Editing a minibinder against an NmrA-like protein

The target, an NmrA-like domain-containing protein from Actinomycetes: MVFQSSVGAEKRHGAGEIDGLAATEVALDRLGIAVTHLRCGFFFTNLLFEAESIAAGLLRTVLPSDHPMSWVAPRDIAEVAAMTLLNSEWSGRRVQAVHGPADLTWAQVAAILADETGSDLRVERISDEEMAAQYRAAGMPPAMAEAVLEMSTGLRDGFIPEQPRSVVTTTPTSLRSWIRDELLPVL

The starting binder, 69 residues long: MAGKIFVFRNKKGNKYPLIVNGEVASDVIEALDKNKDKKGTDLDLVEDIEDDEDDDDFDVDDILDLLDS

In silico complex, binder last:
Amino acid sequence: MVFQSSVGAEKRHGAGEIDGLAATEVALDRLGIAVTHLRCGFFFTNLLFEAESIAAGLLRTVLPSDHPMSWVAPRDIAEVAAMTLLNSEWSGRRVQAVHGPADLTWAQVAAILADETGSDLRVERISDEEMAAQYRAAGMPPAMAEAVLEMSTGLRDGFIPEQPRSVVTTTPTSLRSWIRDELLPVL
Amino acid sequence: MAGKIFVFRNKKGNKYPLIVNGEVASDVIEALDKNKDKKGTDLDLVEDIEDDEDDDDFDVDDILDLLDS
């Protein structure tokens, strides 16, 4: 079988919403069936929630603007999942990280967005408390706001993926091509 | 995010569960369809189950039941 997990599930705790995926990995491993866990990077499609921020020319993050992270297209995750299901040569428990073509900082993401939208776009680092307050103001329940925030804060300090970027973990869809094909049509 | 459970079956009757979020689900089915002729082992979708919307985790033991049918 194939399970869509996340980068950060290997931490097992203190990564907010990712902790549910970590618990699912552990539970599936106990079934005694062949399983591949796809530990995916941060989805490009999360930028759909930033449409208003992009229009306002300001992205906010709790991460340092020079902090690199794994980004990936959901369609590339789907291709890896399909190819894993069709491959009969593997067995037992496997982990397959799924990274996009480059690790990107929020500063780099903002620069690419600015180029493609033809607008000025800045990145502001805000406090954890300010970000949690913004999530709640957007209608997110307090417990959910804390869990979503912890996905960033739980991986911000010294976390290294078990499977880093390599030829076997890298997928082809760039952020720039995804912005052109998927984001610009809905802005 | 709601997860979706899919069960595929090959021509021999072997079952292959997939658990993905809703964003990825249709793209997996499309990618499987594109690759059917390349391996000579087609995977057909035989079951789909959405996760519970109440934020409760699905019971992973249900995977064993899906495999035993």

At the site, the binder's second strand pairs with the target's opening strand, Met1 to Gln4. Its first helix lies against target Phe43, Thr45 and the helical stretch from Arg75 to Leu86, while its second helix meets target Ala27, Leu28, Leu31 and Ile33. All structures and binding outcomes here are computed, and none is measured. Each trial edits the baseline, the best design so far. Residues are the binder's unless assigned to the target.

What happens with phenylalanine in place of Pro17 and methionine in place of Asp27?

Prediction: Binding is about the same, and the baseline stays. Like proline, Phe17 touches target Met1 and pairs with target Val2 through the backbone, so the ring finds no new partner. Met27, in the first helix, keeps target Arg75 and adds Pro74, but gives up a negative charge beside that arginine.

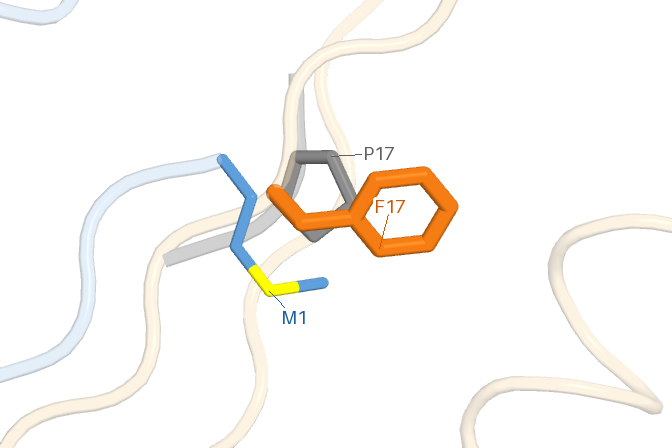
Phenylalanine replaces Pro17 near target Met1, with the old side chain gray, the new one orange and the target's residues blue. Here and below, any dashes link polar atoms that lie close in one sampled model; the discussion ignores those that don't recur across predictions.

What about tyrosine in place of Gly3, leucine in place of Pro17, tryptophan in place of Ala31 and phenylalanine in place of Leu32?

Prediction: Binding is stronger, and this becomes the baseline. Where glycine made no steady contact, Tyr3 in the first strand meets target Phe3 and Leu21 and hydrogen-bonds to the backbone of target Gln4. Trp31 adds a hydrogen bond to target Glu79 and reaches Ala82 and Leu86. Leu17 keeps proline's contacts, while Phe32 loses target Leu85. The added nonpolar coverage may help, though no edit is isolated.

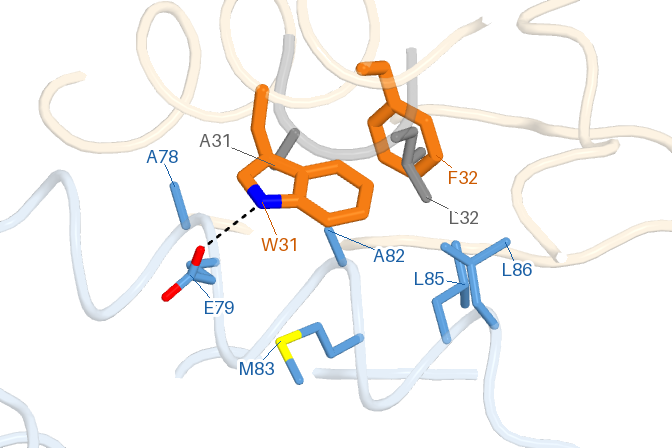
Tryptophan replaces Ala31 and phenylalanine replaces Leu32 beside target Glu79, Ala82, Leu85 and Leu86.

How does the design fare with methionine in place of Glu53 and glycine in place of Asp57?

Prediction: The pair strengthens binding and is carried forward. Glu53, in the third strand, had no steady partner, whereas Met53 settles against target Phe3, Gly20, Leu21 and Thr24. A flexible, oily side chain plausibly suits this largely nonpolar patch. Gly57 only grazes the target, but may let its loop adjust, as Phe58 gains a backbone hydrogen bond to target Thr24.

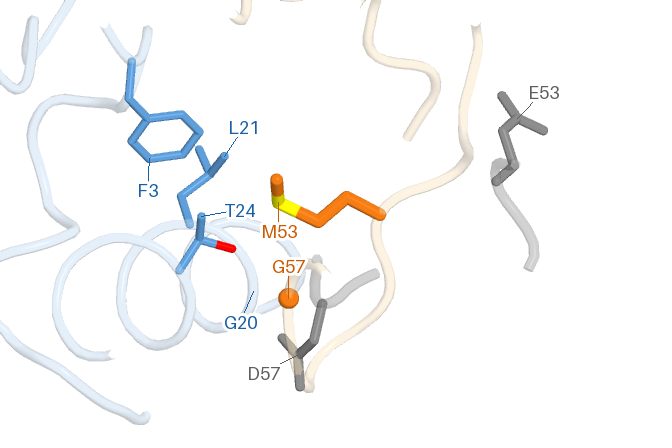
Methionine replaces Glu53 and glycine replaces Asp57 near target Phe3, Gly20, Leu21 and Thr24, with the old binder laid onto the new pose.

What follows from alanine in place of Trp31 and glutamate in place of Asp55?

Prediction: Binding hardly changes, so neither edit is kept. Ala31 still touches target Glu79 but loses the hydrogen bond and the reach to Ala82 and Leu86. Lys34 and Asn35 form new polar contacts with that glutamate, perhaps compensating. Loop residue 55 stays at the fringe of the interface.

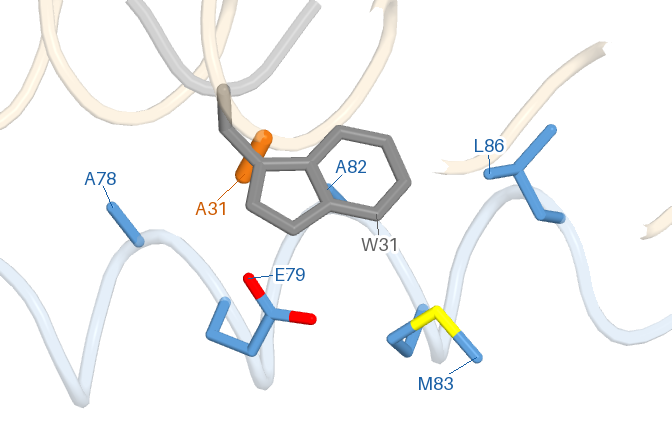
Alanine replaces Trp31 beside target Glu79, Ala82 and Leu86.

And tyrosine in place of Asn35, with isoleucine in place of Phe58?

Prediction: Stronger binding makes this the new baseline. Neither residue at helix position 35 holds a steady contact, and Ile58 repeats phenylalanine's packing and backbone hydrogen bond with target Thr24. Elsewhere, Lys39 gains target Met83 and Leu86, but the edited residues' own contacts do not explain the improvement.

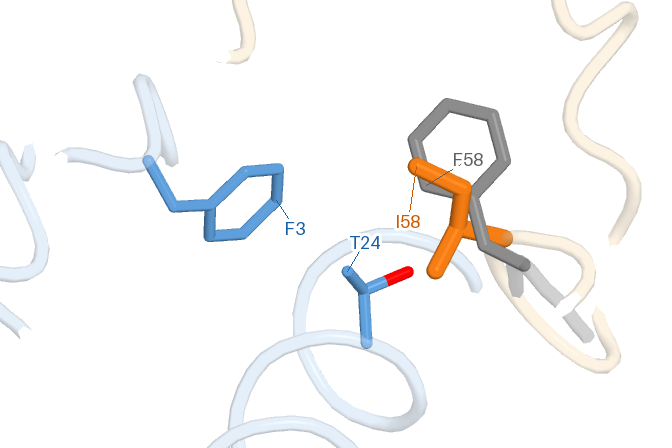
Isoleucine replaces Phe58 near target Phe3 and Thr24.

What comes of valine in place of Leu18, serine in place of Val20, methionine in place of Lys39 and glutamine in place of Met53?

Prediction: Binding is weaker, and the baseline stands. In the second strand, the shorter Val18 keeps target Leu85 but loses Ala81, and Ser20 only brushes target Gln4. Polar Gln53 gives up methionine's hold on target Phe3, Leu21 and Thr24, while Met39 keeps lysine's partners. Lost nonpolar packing is the likely cost, though its share at each position is unclear.

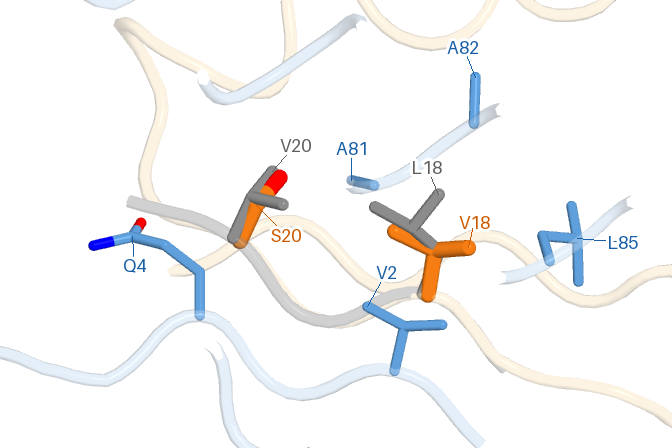
Valine replaces Leu18 and serine replaces Val20 near target Val2, Gln4, Ala81 and Leu85.

What is the effect of tyrosine in place of Phe8 and tryptophan in place of Leu17?

Prediction: These edits weaken binding and are dropped. Tyr8, in the first strand, still rests on target Leu85, and Trp17 adds target Ile33 to its earlier contacts. However, Tyr3 stops packing against target Gln4, and Lys39 loses target Leu86. The new hydroxyl or the bulkier ring may disturb the fit, but the contacts do not settle it.

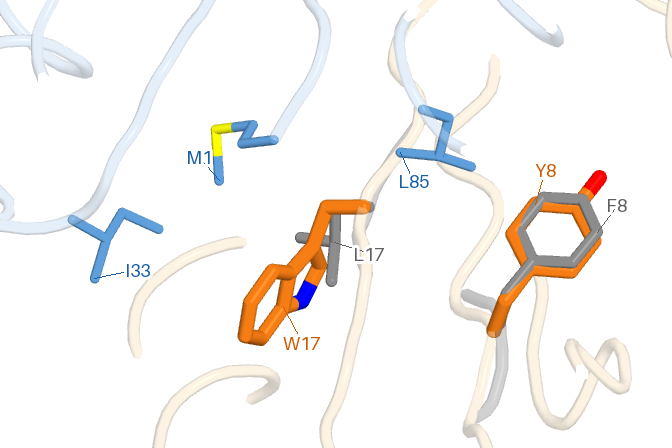
Tryptophan replaces Leu17 and tyrosine replaces Phe8 near target Met1, Ile33 and Leu85.

How about glutamate in place of Asp55 and isoleucine in place of Val60?

Prediction: Binding holds level, leaving the baseline as it is. Glu55 again just skims target Asp19, Gly20 and Ala23. In the second helix, isoleucine's extra carbon firms up light contacts with target Ala27 and Leu31. The chemistry matches, yet brings no net benefit.

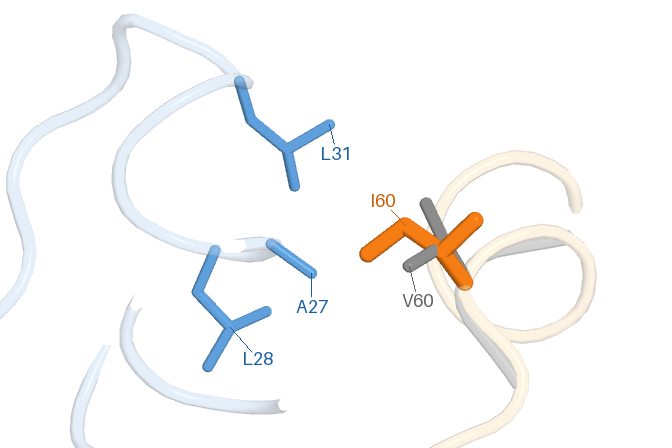
Isoleucine replaces Val60 beside target Ala27, Leu28 and Leu31.

What happens with alanine in place of Trp31, now paired with asparagine in place of Asp68?

Prediction: There is little change in binding, and the edits are set aside. Ala31 sheds the hydrogen bond to target Glu79 and the contacts with Ala82, Met83 and Leu86. Position 68 has no steady partner either way. With tryptophan removed twice at no clear cost, its broad contact appears dispensable.

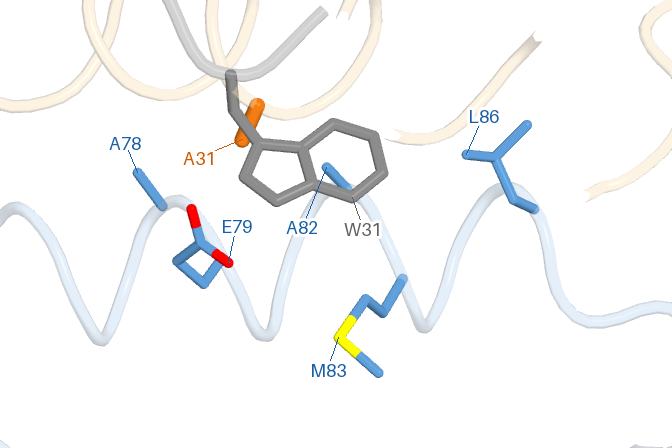
Alanine replaces Trp31 near target Glu79, Ala82, Met83 and Leu86.

What about valine in place of Ile63 and asparagine in place of Asp68?

Prediction: Binding is much as before, and so is the baseline. Val63 rests against target Leu28, where isoleucine only grazed Leu28 and Leu31, and Asn68 again has no steady contact. The second helix seems tolerant of conservative swaps.

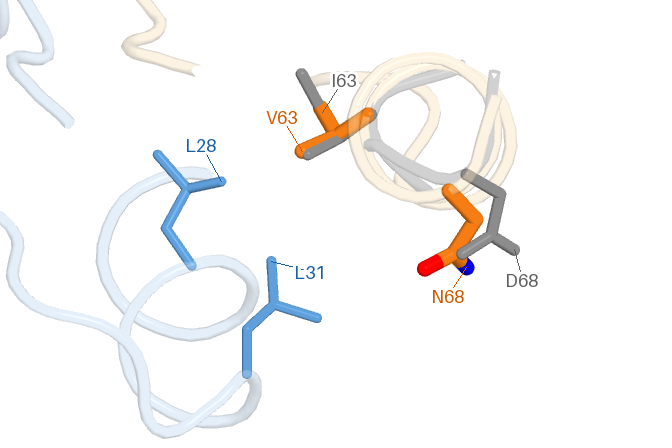
Valine replaces Ile63 and asparagine replaces Asp68, shown with target Leu28 and Leu31.

What results from glutamate in place of Tyr16, alanine in place of Glu23, isoleucine in place of Val24 and leucine in place of Phe32?

Prediction: Binding comes out weaker, so the set is discarded. Glu16 trades a ring lying on target Leu85 for a charge that scarcely reaches it. Ala23, early in the first helix, loses both target Phe43 and the hydrogen bond to Thr45. Ile24 keeps valine's partners and Leu32 gains target Leu85 and Leu86, making positions 16 and 23 the likelier causes.

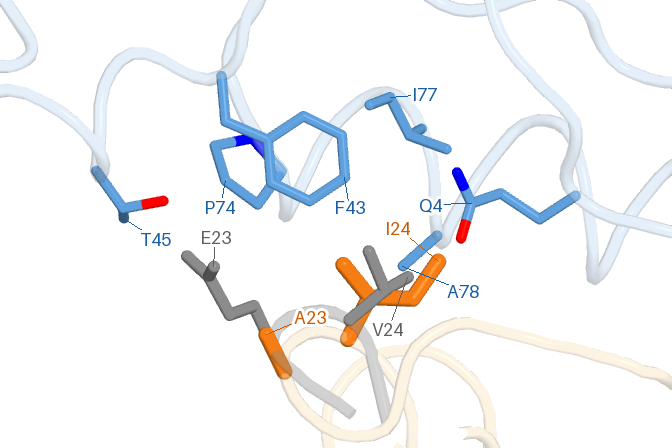
Isoleucine replaces Val24 and alanine replaces Glu23 near target Phe43, Thr45, Pro74, Ile77 and Ala78.

And glutamate in place of Asp33, with serine in place of Thr41?

Prediction: Binding is essentially unchanged, and neither edit is adopted. Helix position 33 keeps its charge and still has no steady partner. Lacking threonine's methyl group, loop residue Ser41 sits more lightly on target Leu86, apparently a minor contact.

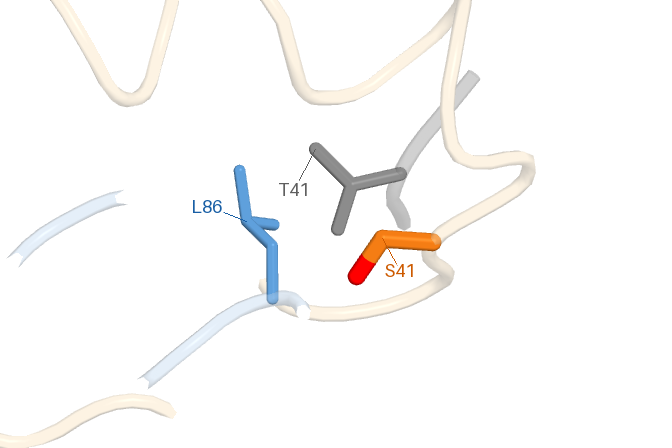
Serine replaces Thr41 beside target Leu86.

How does the binder respond to aspartate in place of Asn21 and leucine in place of Asp56?

Prediction: Binding is far weaker, and the baseline remains. Asp21, in the second strand, keeps the backbone hydrogen bond to target Gln4 but puts a charge against target Phe43. Leu56 moves from the fringe onto target Phe3 and Thr24, while Tyr3 loses its contact with that phenylalanine and its hydrogen bond to the Gln4 backbone. Either a poorly solvated charge or displacement of Tyr3 could be responsible.

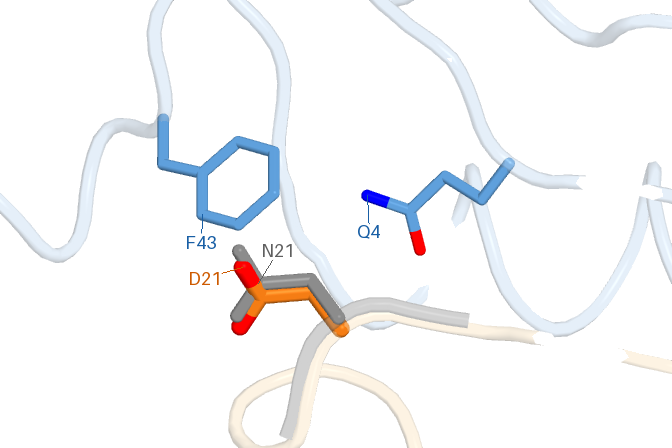
Aspartate replaces Asn21 near target Gln4 and Phe43.

What happens with glutamine in place of Val20 and isoleucine in place of Asp54?

Prediction: Binding weakens sharply, and both edits are dropped. Gln20 still contacts target Gln4, while loop residue Ile54 loses aspartate's faint touch on target Gly20. Elsewhere, Met1, Tyr3 and Tyr16 each lose a contact. Valine favors strand structure and aspartate suits turns, so the fold may suffer, but the contacts alone do not explain so large a fall.

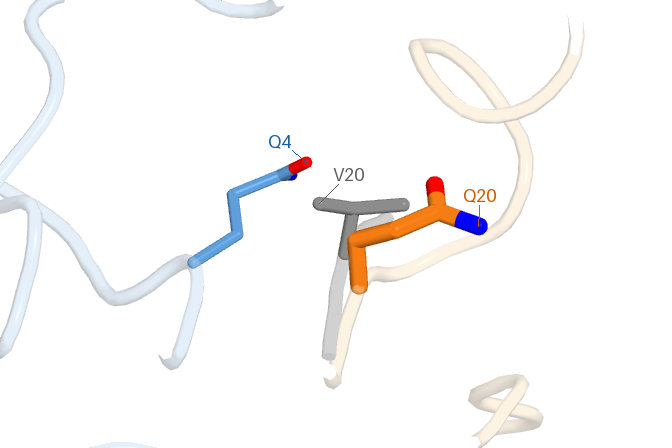
Glutamine replaces Val20 beside target Gln4.

What comes of alanine in place of Leu18, lysine in place of Glu23, arginine in place of Leu43 and methionine in place of Ile58?

Prediction: Binding is much weaker, and the baseline is retained. Ala18 loses target Ala81 and only grazes Leu85, which loop residue Arg43 lets go altogether. Lys23 lacks the hydrogen bond to target Thr45, and Met58 loses its hold on target Thr24. The binder also shifts, probably because several anchors loosen together.

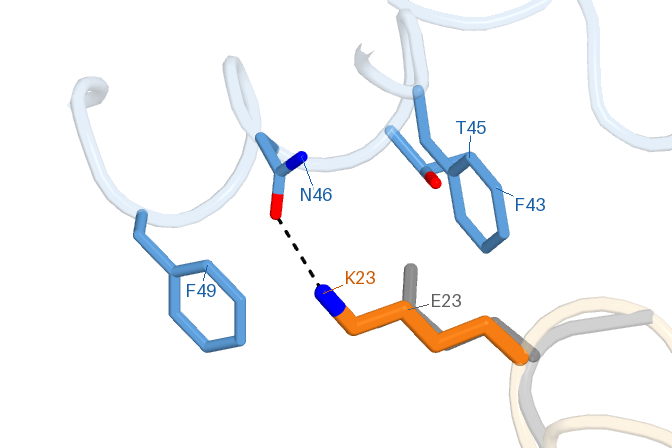
Lysine replaces Glu23 near target Phe43, Thr45, Asn46 and Phe49.

The best design overall, with far stronger predicted binding than the start, is: MAYKIFVFRNKKGNKYLLIVNGEVASDVIEWFDKYKDKKGTDLDLVEDIEDDMDDDGIDVDDILDLLDS

It carries Tyr3, Leu17, Trp31, Phe32, Tyr35, Met53, Gly57 and Ile58.

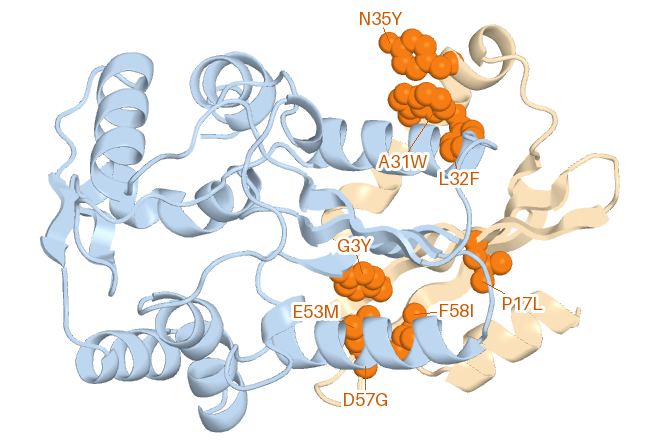
The whole final complex, with the target pale blue, the binder pale orange and the side chains that differ from the start as orange spheres.

What does this target want from a binder? The predictions favor a strand at positions 17 to 21 that pairs with target Val2 and Gln4, with valine at 20 and neutral asparagine at 21. They favor aromatic Tyr3 and nonpolar Met53 over target Phe3 and Leu21, and a loop whose Ile58 backbone bonds to target Thr24. Hydrophobic side chains at 8, 16, 18 and 43 cover target Leu85, Val24 sits among target Phe43, Pro74, Ile77 and Ala78, and Glu23 supplies a hydrogen bond to target Thr45. Position 31 accepts large or small, and conservative swaps at 33, 41, 55, 60, 63 and 68 matter little.

Because the edits come in groups, the cautions are tentative. The predictions argue against shrinking or charging the residues around target Leu85, polar replacements at 20 or 53, losing Glu23, aspartate at 21, hydrophobic replacements for Asp54 or Asp56, and pairing Tyr8 with Trp17.